Student: The target is Protein S100 from Archelosauria: MENLLDDNLLKYFTQYALMEGSTSALSIGGLKNLLQNQFAQYLKGAFSLDNIIKSLDKNNDGKVSFEEFLSIIKRVTGTGQ

The starting antibody Fv, numbered sequentially along each chain, is: VH: EVQLQESGPGLAKPSQTLSLTCSVTGSSIKYGAWNWIRKFPGNKLEYMGYIMPFIPPKYNPSLKSQISITRDTSKNHYYLQLNSVTTEDTATYYCARINIPELVLDVWGTGTTVTVSS VL: DIVLTQSPASLPVSLGQRATISCRASKSVNTDVFTVLHWYQQKPGQPPKPLIYLGDELASGVPARFSGSGSGTDFTLNIHPVEEEDAATYYCQHFRSPLRTFGGGTKLEIK

Tutor: Every structure here, and every gain, loss or tie, is computed rather than measured.

Student: I'm thinking about VL V33Y + VL R96L. Worth it?

Tutor: Not for binding; no change is expected. In CDR-L1, VL Val33 rests against the target's Leu10 and Thr14, while the bulkier tyrosine keeps only Leu10. VL position 96, in CDR-L3, is peripheral with either side chain. The starting design remains the template.

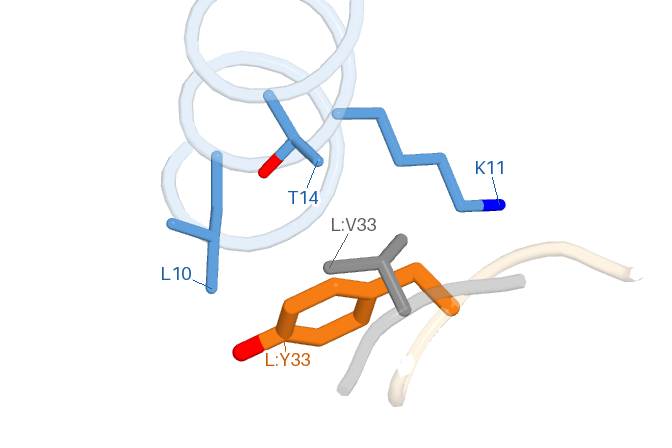
VL V33Y near the target's Leu10, Lys11 and Thr14, with the old side chain gray, the new one orange and target residues blue. Each close-up shows one of several predicted models, with close polar atoms joined by dashes; the text goes by what most predictions agree on, which may be fewer bonds.

Student: Could VH F54W + VL V33Q give a tighter hold?

Tutor: No, the predicted hold stays similar. VH Phe54, in CDR-H2, lies along the target's helical Gly29, Lys32, Asn33 and Gln36; tryptophan covers these and reaches Leu49. VL Gln33 adds a hydrogen bond to the target's Thr14, but VL Arg100 loses its bond to the target's Met19 backbone, perhaps offsetting the gains.

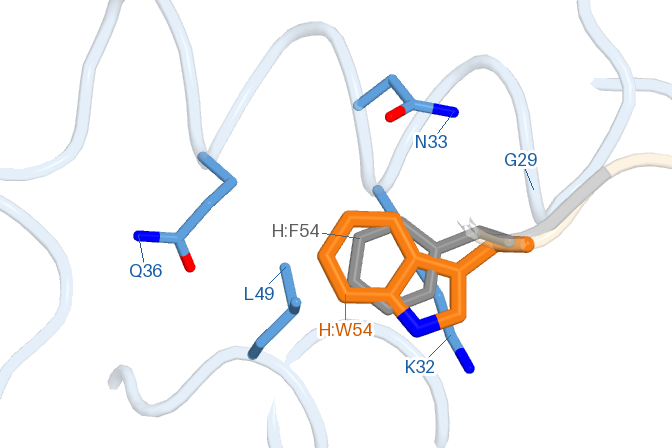
VH F54W with the target's Gly29, Lys32, Asn33, Gln36 and Leu49.

Student: Is VH F54N + VL F95L predicted to bind more strongly?

Tutor: No, it appears comparable. VH Asn54 hydrogen-bonds to the target's Asn33 and Gln36, so pairing amides may compensate for losing the ring. VL position 95, in CDR-L3, only grazes the target's Leu18 either way.

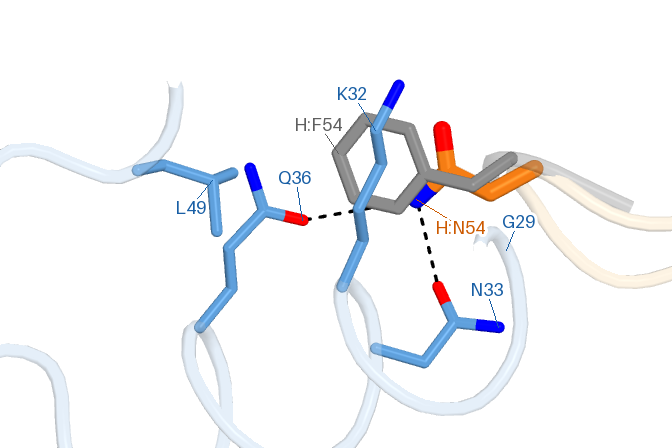
VH F54N with the target's Lys32, Asn33 and Gln36.

Student: Can VH I55R + VL F34L be regarded as beneficial?

Tutor: No, it is predicted to be detrimental. Like the isoleucine, VH Arg55 meets the target's Glu20 and Gly29, and it adds a salt bridge to Glu20 and a hydrogen bond to Ser27. Such bonds may not repay the cost of stripping water from a charge. Meanwhile, VL Leu34 only skims the target's Thr14, Gln15 and Leu18, which phenylalanine covers. Either mutation could be responsible.

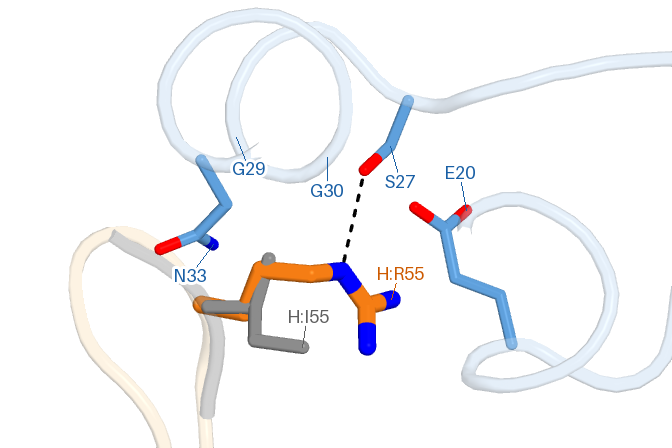
VH I55R with the target's Glu20, Ser27 and Gly29.

Student: Is VH F54D + VL V33D likely to be harmful?

Tutor: Yes, a large loss is predicted. VH Asp54 retains only the target's Gly29, and VL Asp33 has no lasting contact. Short, charged side chains probably make poor substitutes for hydrophobic packing at one or both sites.

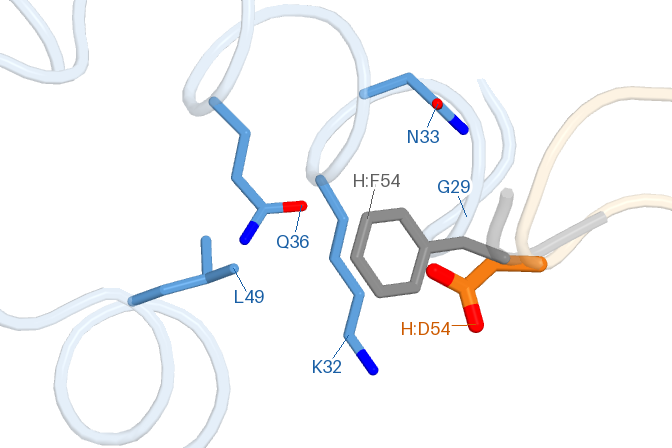
VH F54D with the target's Gly29, Lys32, Asn33 and Gln36.

Student: Is VH F54G + VL V33I worth making?

Tutor: Probably not; binding is predicted to fall sharply. The complex cannot be modelled reliably, so there are no new contacts to interpret. Removing the whole VH Phe54 side chain seems a likelier cause than adding one carbon at VL position 33, but that is an inference.

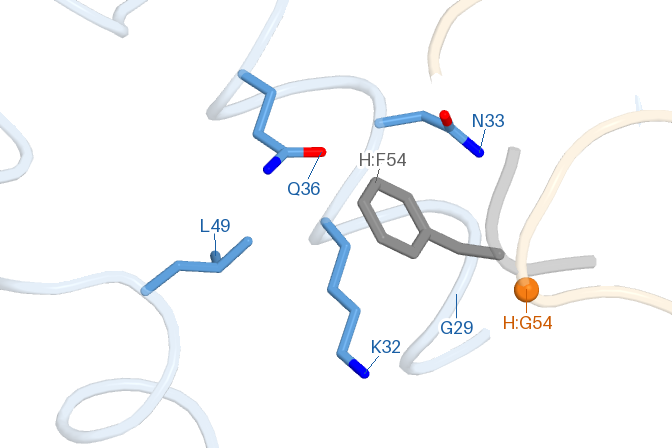
VH F54G with the target's Gly29, Lys32, Asn33 and Gln36.

Student: Could VH A33W + VL P98L tighten the hold?

Tutor: No, a looser hold is predicted. In CDR-H1, VH Trp33 presses on the target's Met19, which alanine hardly reaches, but VH Met52 loses the target's Tyr16. In CDR-L3, VL Leu98 gives up proline's contact with the target's Gly21. Crowding near Met19 or a changed loop shape could explain the loss.

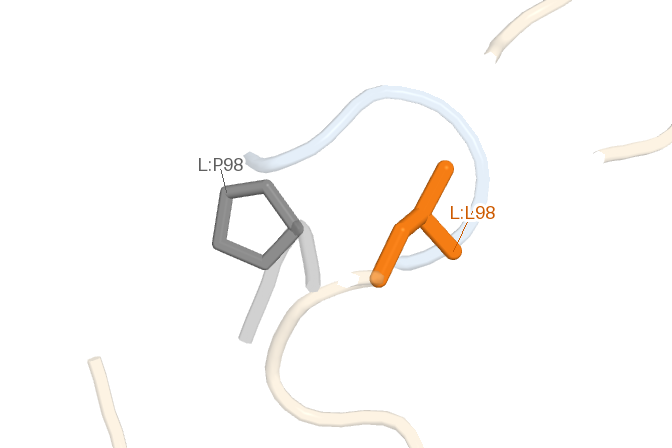
VL P98L, with the old binder laid onto the new pose and no target residue close enough to draw.

Student: Is VH I98M + VL F34L predicted to bind more strongly?

Tutor: No, it appears comparable. In CDR-H3, VH Met98 keeps isoleucine's hydrophobic contact with the target's Met19. VL Leu34 holds on to only the target's Thr14. Its being tolerated here suggests that VH I55R drives the earlier loss, although the partner mutations differ.

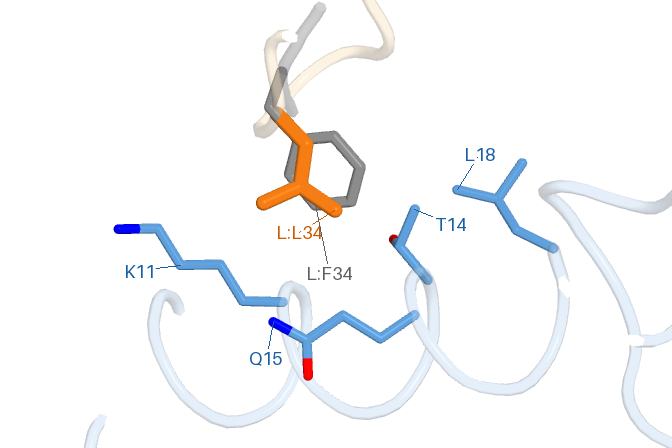
VL F34L with the target's Thr14, Gln15 and Leu18.

Student: Would VH G32Q + VH F54Y benefit engagement of the target?

Tutor: Yes, it is predicted to be beneficial. VH Tyr54 keeps all of phenylalanine's contacts and adds a hydrogen bond to the target's Gln36, plausibly suiting a surface both broad and polar. VH Gln32, like glycine, only brushes the target's Asn37, but neighbouring VH Tyr31 now settles against that residue. The mutations' shares cannot be separated, and both enter the new template.

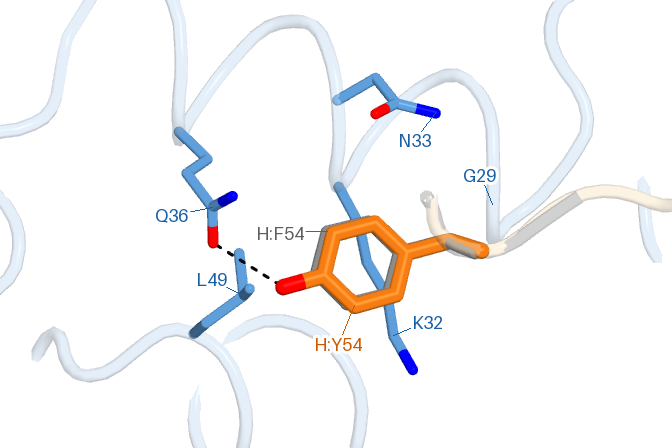
VH F54Y with the target's Gly29, Lys32, Asn33 and Gln36.

Student: Is VH Y50R + VL P98D likely to be harmful?

Tutor: No, it is likely neutral. In CDR-H2, VH Arg50 does both of tyrosine's jobs, lying against the target's Met19 and hydrogen-bonding to its backbone. A long side chain with a donor at its tip seems sufficient. VL Asp98 loosens the contact with the target's Gly21 at no evident cost.

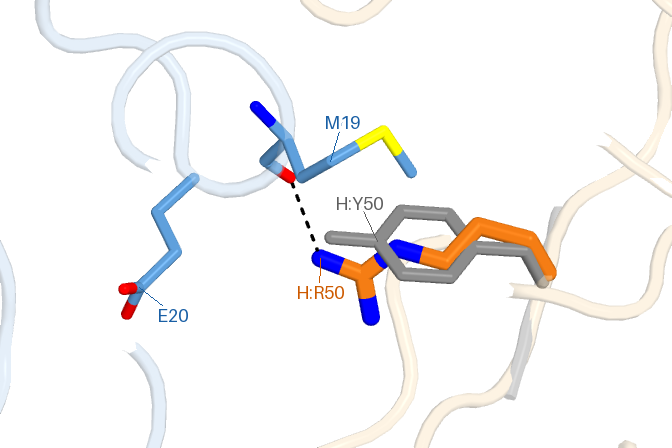
VH Y50R with the target's Met19 and Glu20.

Student: What about VH P53R + VH Y54W? Worth it?

Tutor: Not for binding; no change is expected. VH position 53 bonds to the target's Asn33 through its backbone, which arginine preserves. VH Trp54 trades the hydrogen bond to the target's Gln36 for contact with Leu49, apparently an even exchange.

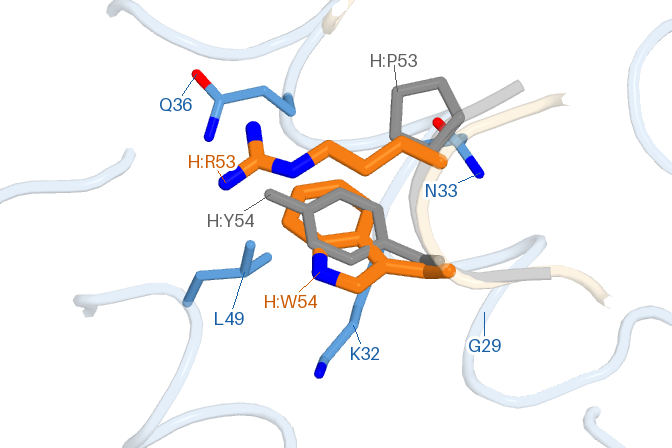
VH Y54W and VH P53R with the target's Asn33, Gln36 and Leu49.

Student: Could VH A33Y + VH Y54R give a tighter hold?

Tutor: No, the modelled hold is looser. VH Tyr33 reaches the target's Tyr16 and Met19, but VH Tyr31 and VH Met52 lose the target's Asn37 and Asn33, respectively. VH Arg54 hydrogen-bonds to the target's Asn33 and Gln36, yet covers them less well than tyrosine and brings positive charge near Lys32. Either change may hurt.

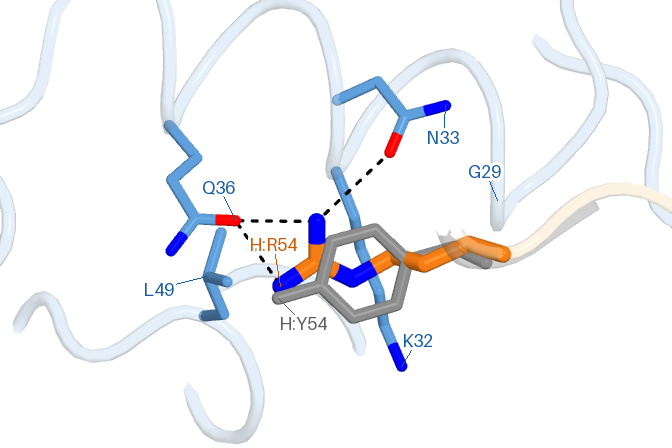
VH Y54R with the target's Lys32, Asn33 and Gln36.

Student: Is VH I55Y + VL F95L predicted to bind more strongly?

Tutor: No, it appears to bind far more weakly. VH Tyr55 adds hydrogen bonds to the target's Glu20 and Ser27, while VH Met52 loses the target's Asn33. VL Leu95 weakens the contact this template's phenylalanine makes with the target's Met19. The contacts don't explain so large a fall. Since VL F95L is tolerated in the earlier template, suspicion falls on bulk at VH position 55.

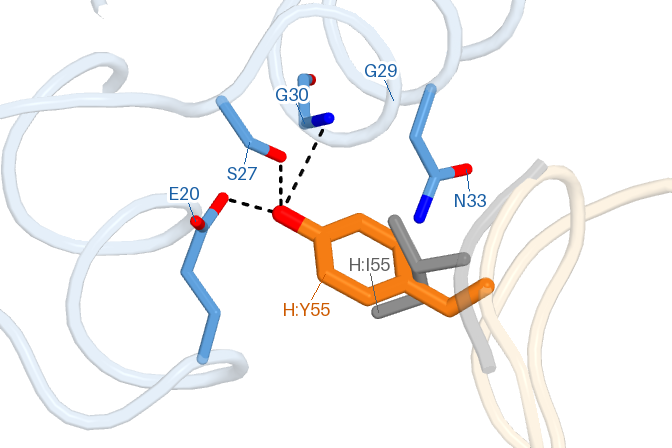
VH I55Y with the target's Glu20, Ser27 and Gly29.

Student: Can VH Y31F + VH P101E be regarded as beneficial?

Tutor: No, it is predicted to be inconsequential. VH Phe31 sits more loosely than tyrosine on the target's Gln36 and Asn37. In CDR-H3, VH Glu101 keeps proline's backbone bond to the target's Gln15 and adds a hydrogen bond to Gln38. The effects may cancel.

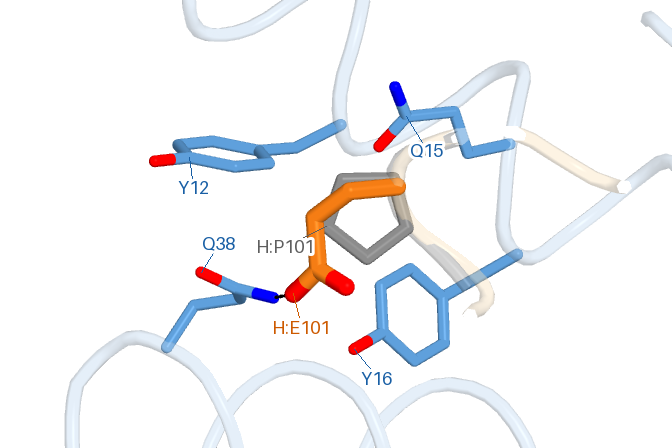
VH P101E with the target's Gln15 and Gln38.

Student: Is VL F34V + VL F95M likely to harm binding?

Tutor: No, it is likely neutral. VL Val34 gives up the target's Thr14 and Leu18 and only grazes Gln15, while VL Met95 eases off the target's Met19. Neither phenylalanine appears essential, despite its contacts.

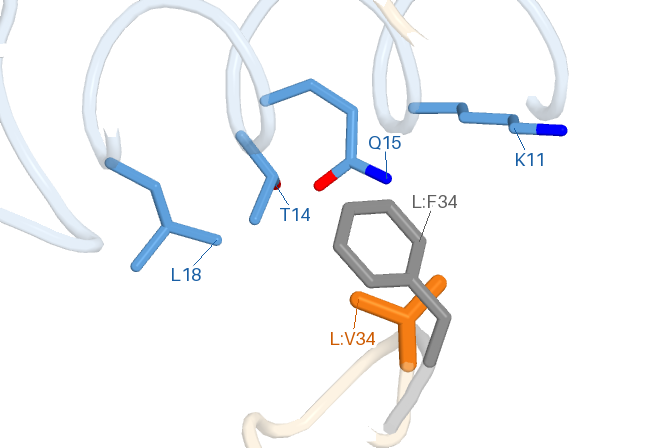
VL F34V with the target's Thr14, Gln15 and Leu18.

Student: I'm considering VH A33Y + VH I100F. Worth it?

Tutor: Probably not; binding is predicted to drop steeply. In CDR-H3, VH Phe100 meets the target's Gln15, Tyr16 and Met19, as isoleucine does, and VH Tyr33 also claims the last two. VH Met52 and VL Phe95 both lose that methionine. Two added rings may overfill the space, though every mutant enlarging VH Ala33 fares worse, so VH I100F need not be the cause.

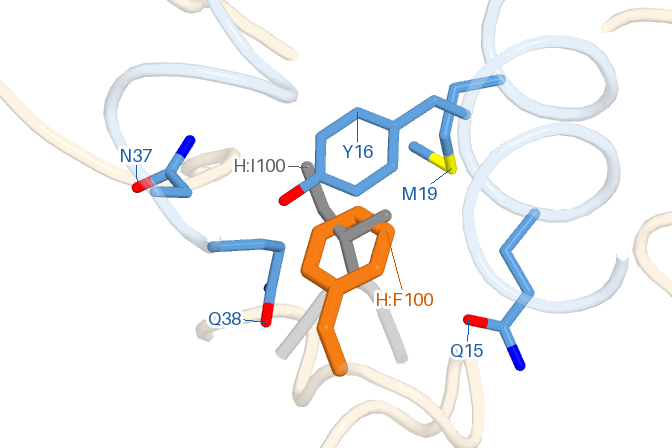
VH I100F with the target's Gln15, Tyr16 and Met19.

Student: Could VH L103A + VL V36I tighten the hold?

Tutor: No, a looser hold is expected. In CDR-H3, VH Leu103 touches the target's Gln15, Leu18 and Met19, whereas alanine scarcely reaches Gln15. VL Ile36 fits against the target's Leu18 more closely than valine, but VH Ile100 loses the target's Met19 and VH Pro101 its bond to Gln15. The leucine probably helps seat the whole loop.

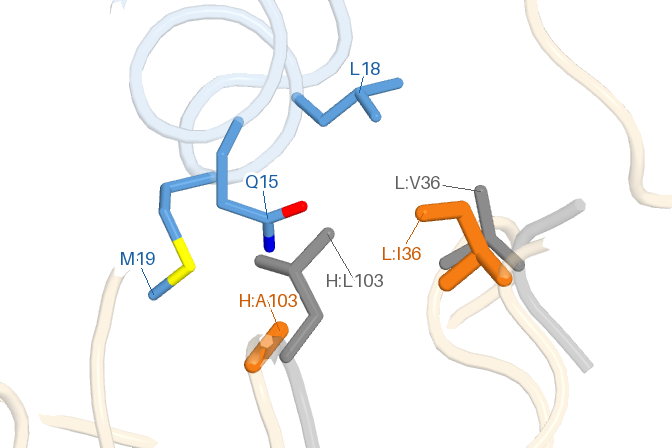
VH L103A and VL V36I with the target's Gln15, Leu18 and Met19.

Student: Is VL V33L + VL F95S predicted to bind more strongly?

Tutor: Yes, it appears to. VL Leu33 keeps valine's contacts with the target's Leu10 and Thr14 and extends to Lys11, whose long carbon chain offers further hydrophobic surface. VL Ser95 lets go of the target's Met19, while VL Pro98 gains the target's Glu20, perhaps because CDR-L3 can settle differently. Neither mutation can take sole credit, and both are kept.

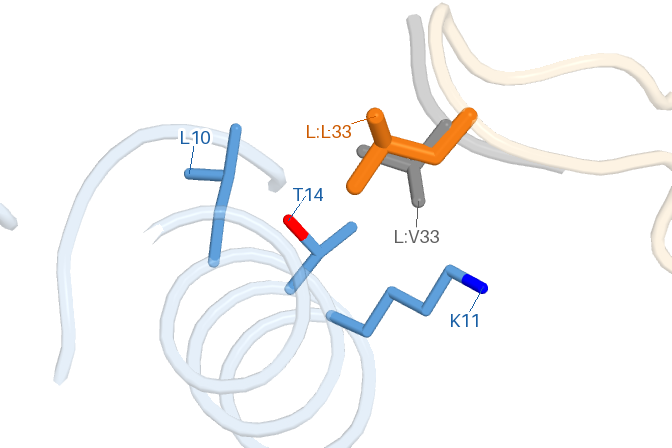
VL V33L with the target's Leu10, Lys11 and Thr14.

Student: Which design is best overall?

Tutor: That last mutant, carrying VH G32Q + VH F54Y + VL V33L + VL F95S. It is predicted to bind far better than the starting design, with a confidently modelled interface in which the VH Lys30 and VH Gln32 backbones also bond to the target's Gln36 and Asn37, respectively.

Its sequence is: VH: EVQLQESGPGLAKPSQTLSLTCSVTGSSIKYQAWNWIRKFPGNKLEYMGYIMPYIPPKYNPSLKSQISITRDTSKNHYYLQLNSVTTEDTATYYCARINIPELVLDVWGTGTTVTVSS VL: DIVLTQSPASLPVSLGQRATISCRASKSVNTDLFTVLHWYQQKPGQPPKPLIYLGDELASGVPARFSGSGSGTDFTLNIHPVEEEDAATYYCQHSRSPLRTFGGGTKLEIK

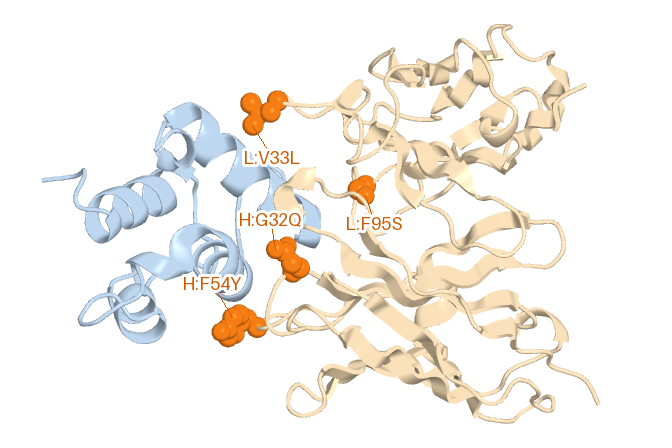
The final complex, with the target pale blue, the binder pale orange and side chains that differ from the start as orange spheres.

Student: So what does this target want from a binder?

Tutor: Around the target's Gln15, Tyr16, Leu18 and Met19, the predictions favor aliphatic side chains at VH Ile100 and VH Leu103, with a long hydrogen-bond donor at VH position 50. On the helix from the target's Gly29 to Asn37, they favor tyrosine at VH position 54, paired with VH Gln32, though other aromatics and asparagine are tolerated at 54. Beside the target's Leu10, Lys11 and Thr14, they favor VL Leu33, paired with a small VL Ser95.

They argue against enlarging VH Ala33, replacing VH Ile55 with arginine or tyrosine, shrinking VH Leu103, or putting glycine or a charge at VH position 54. All these lessons come from paired mutations, but together they suggest that extra polar bonds are worth little if the existing fit is disturbed.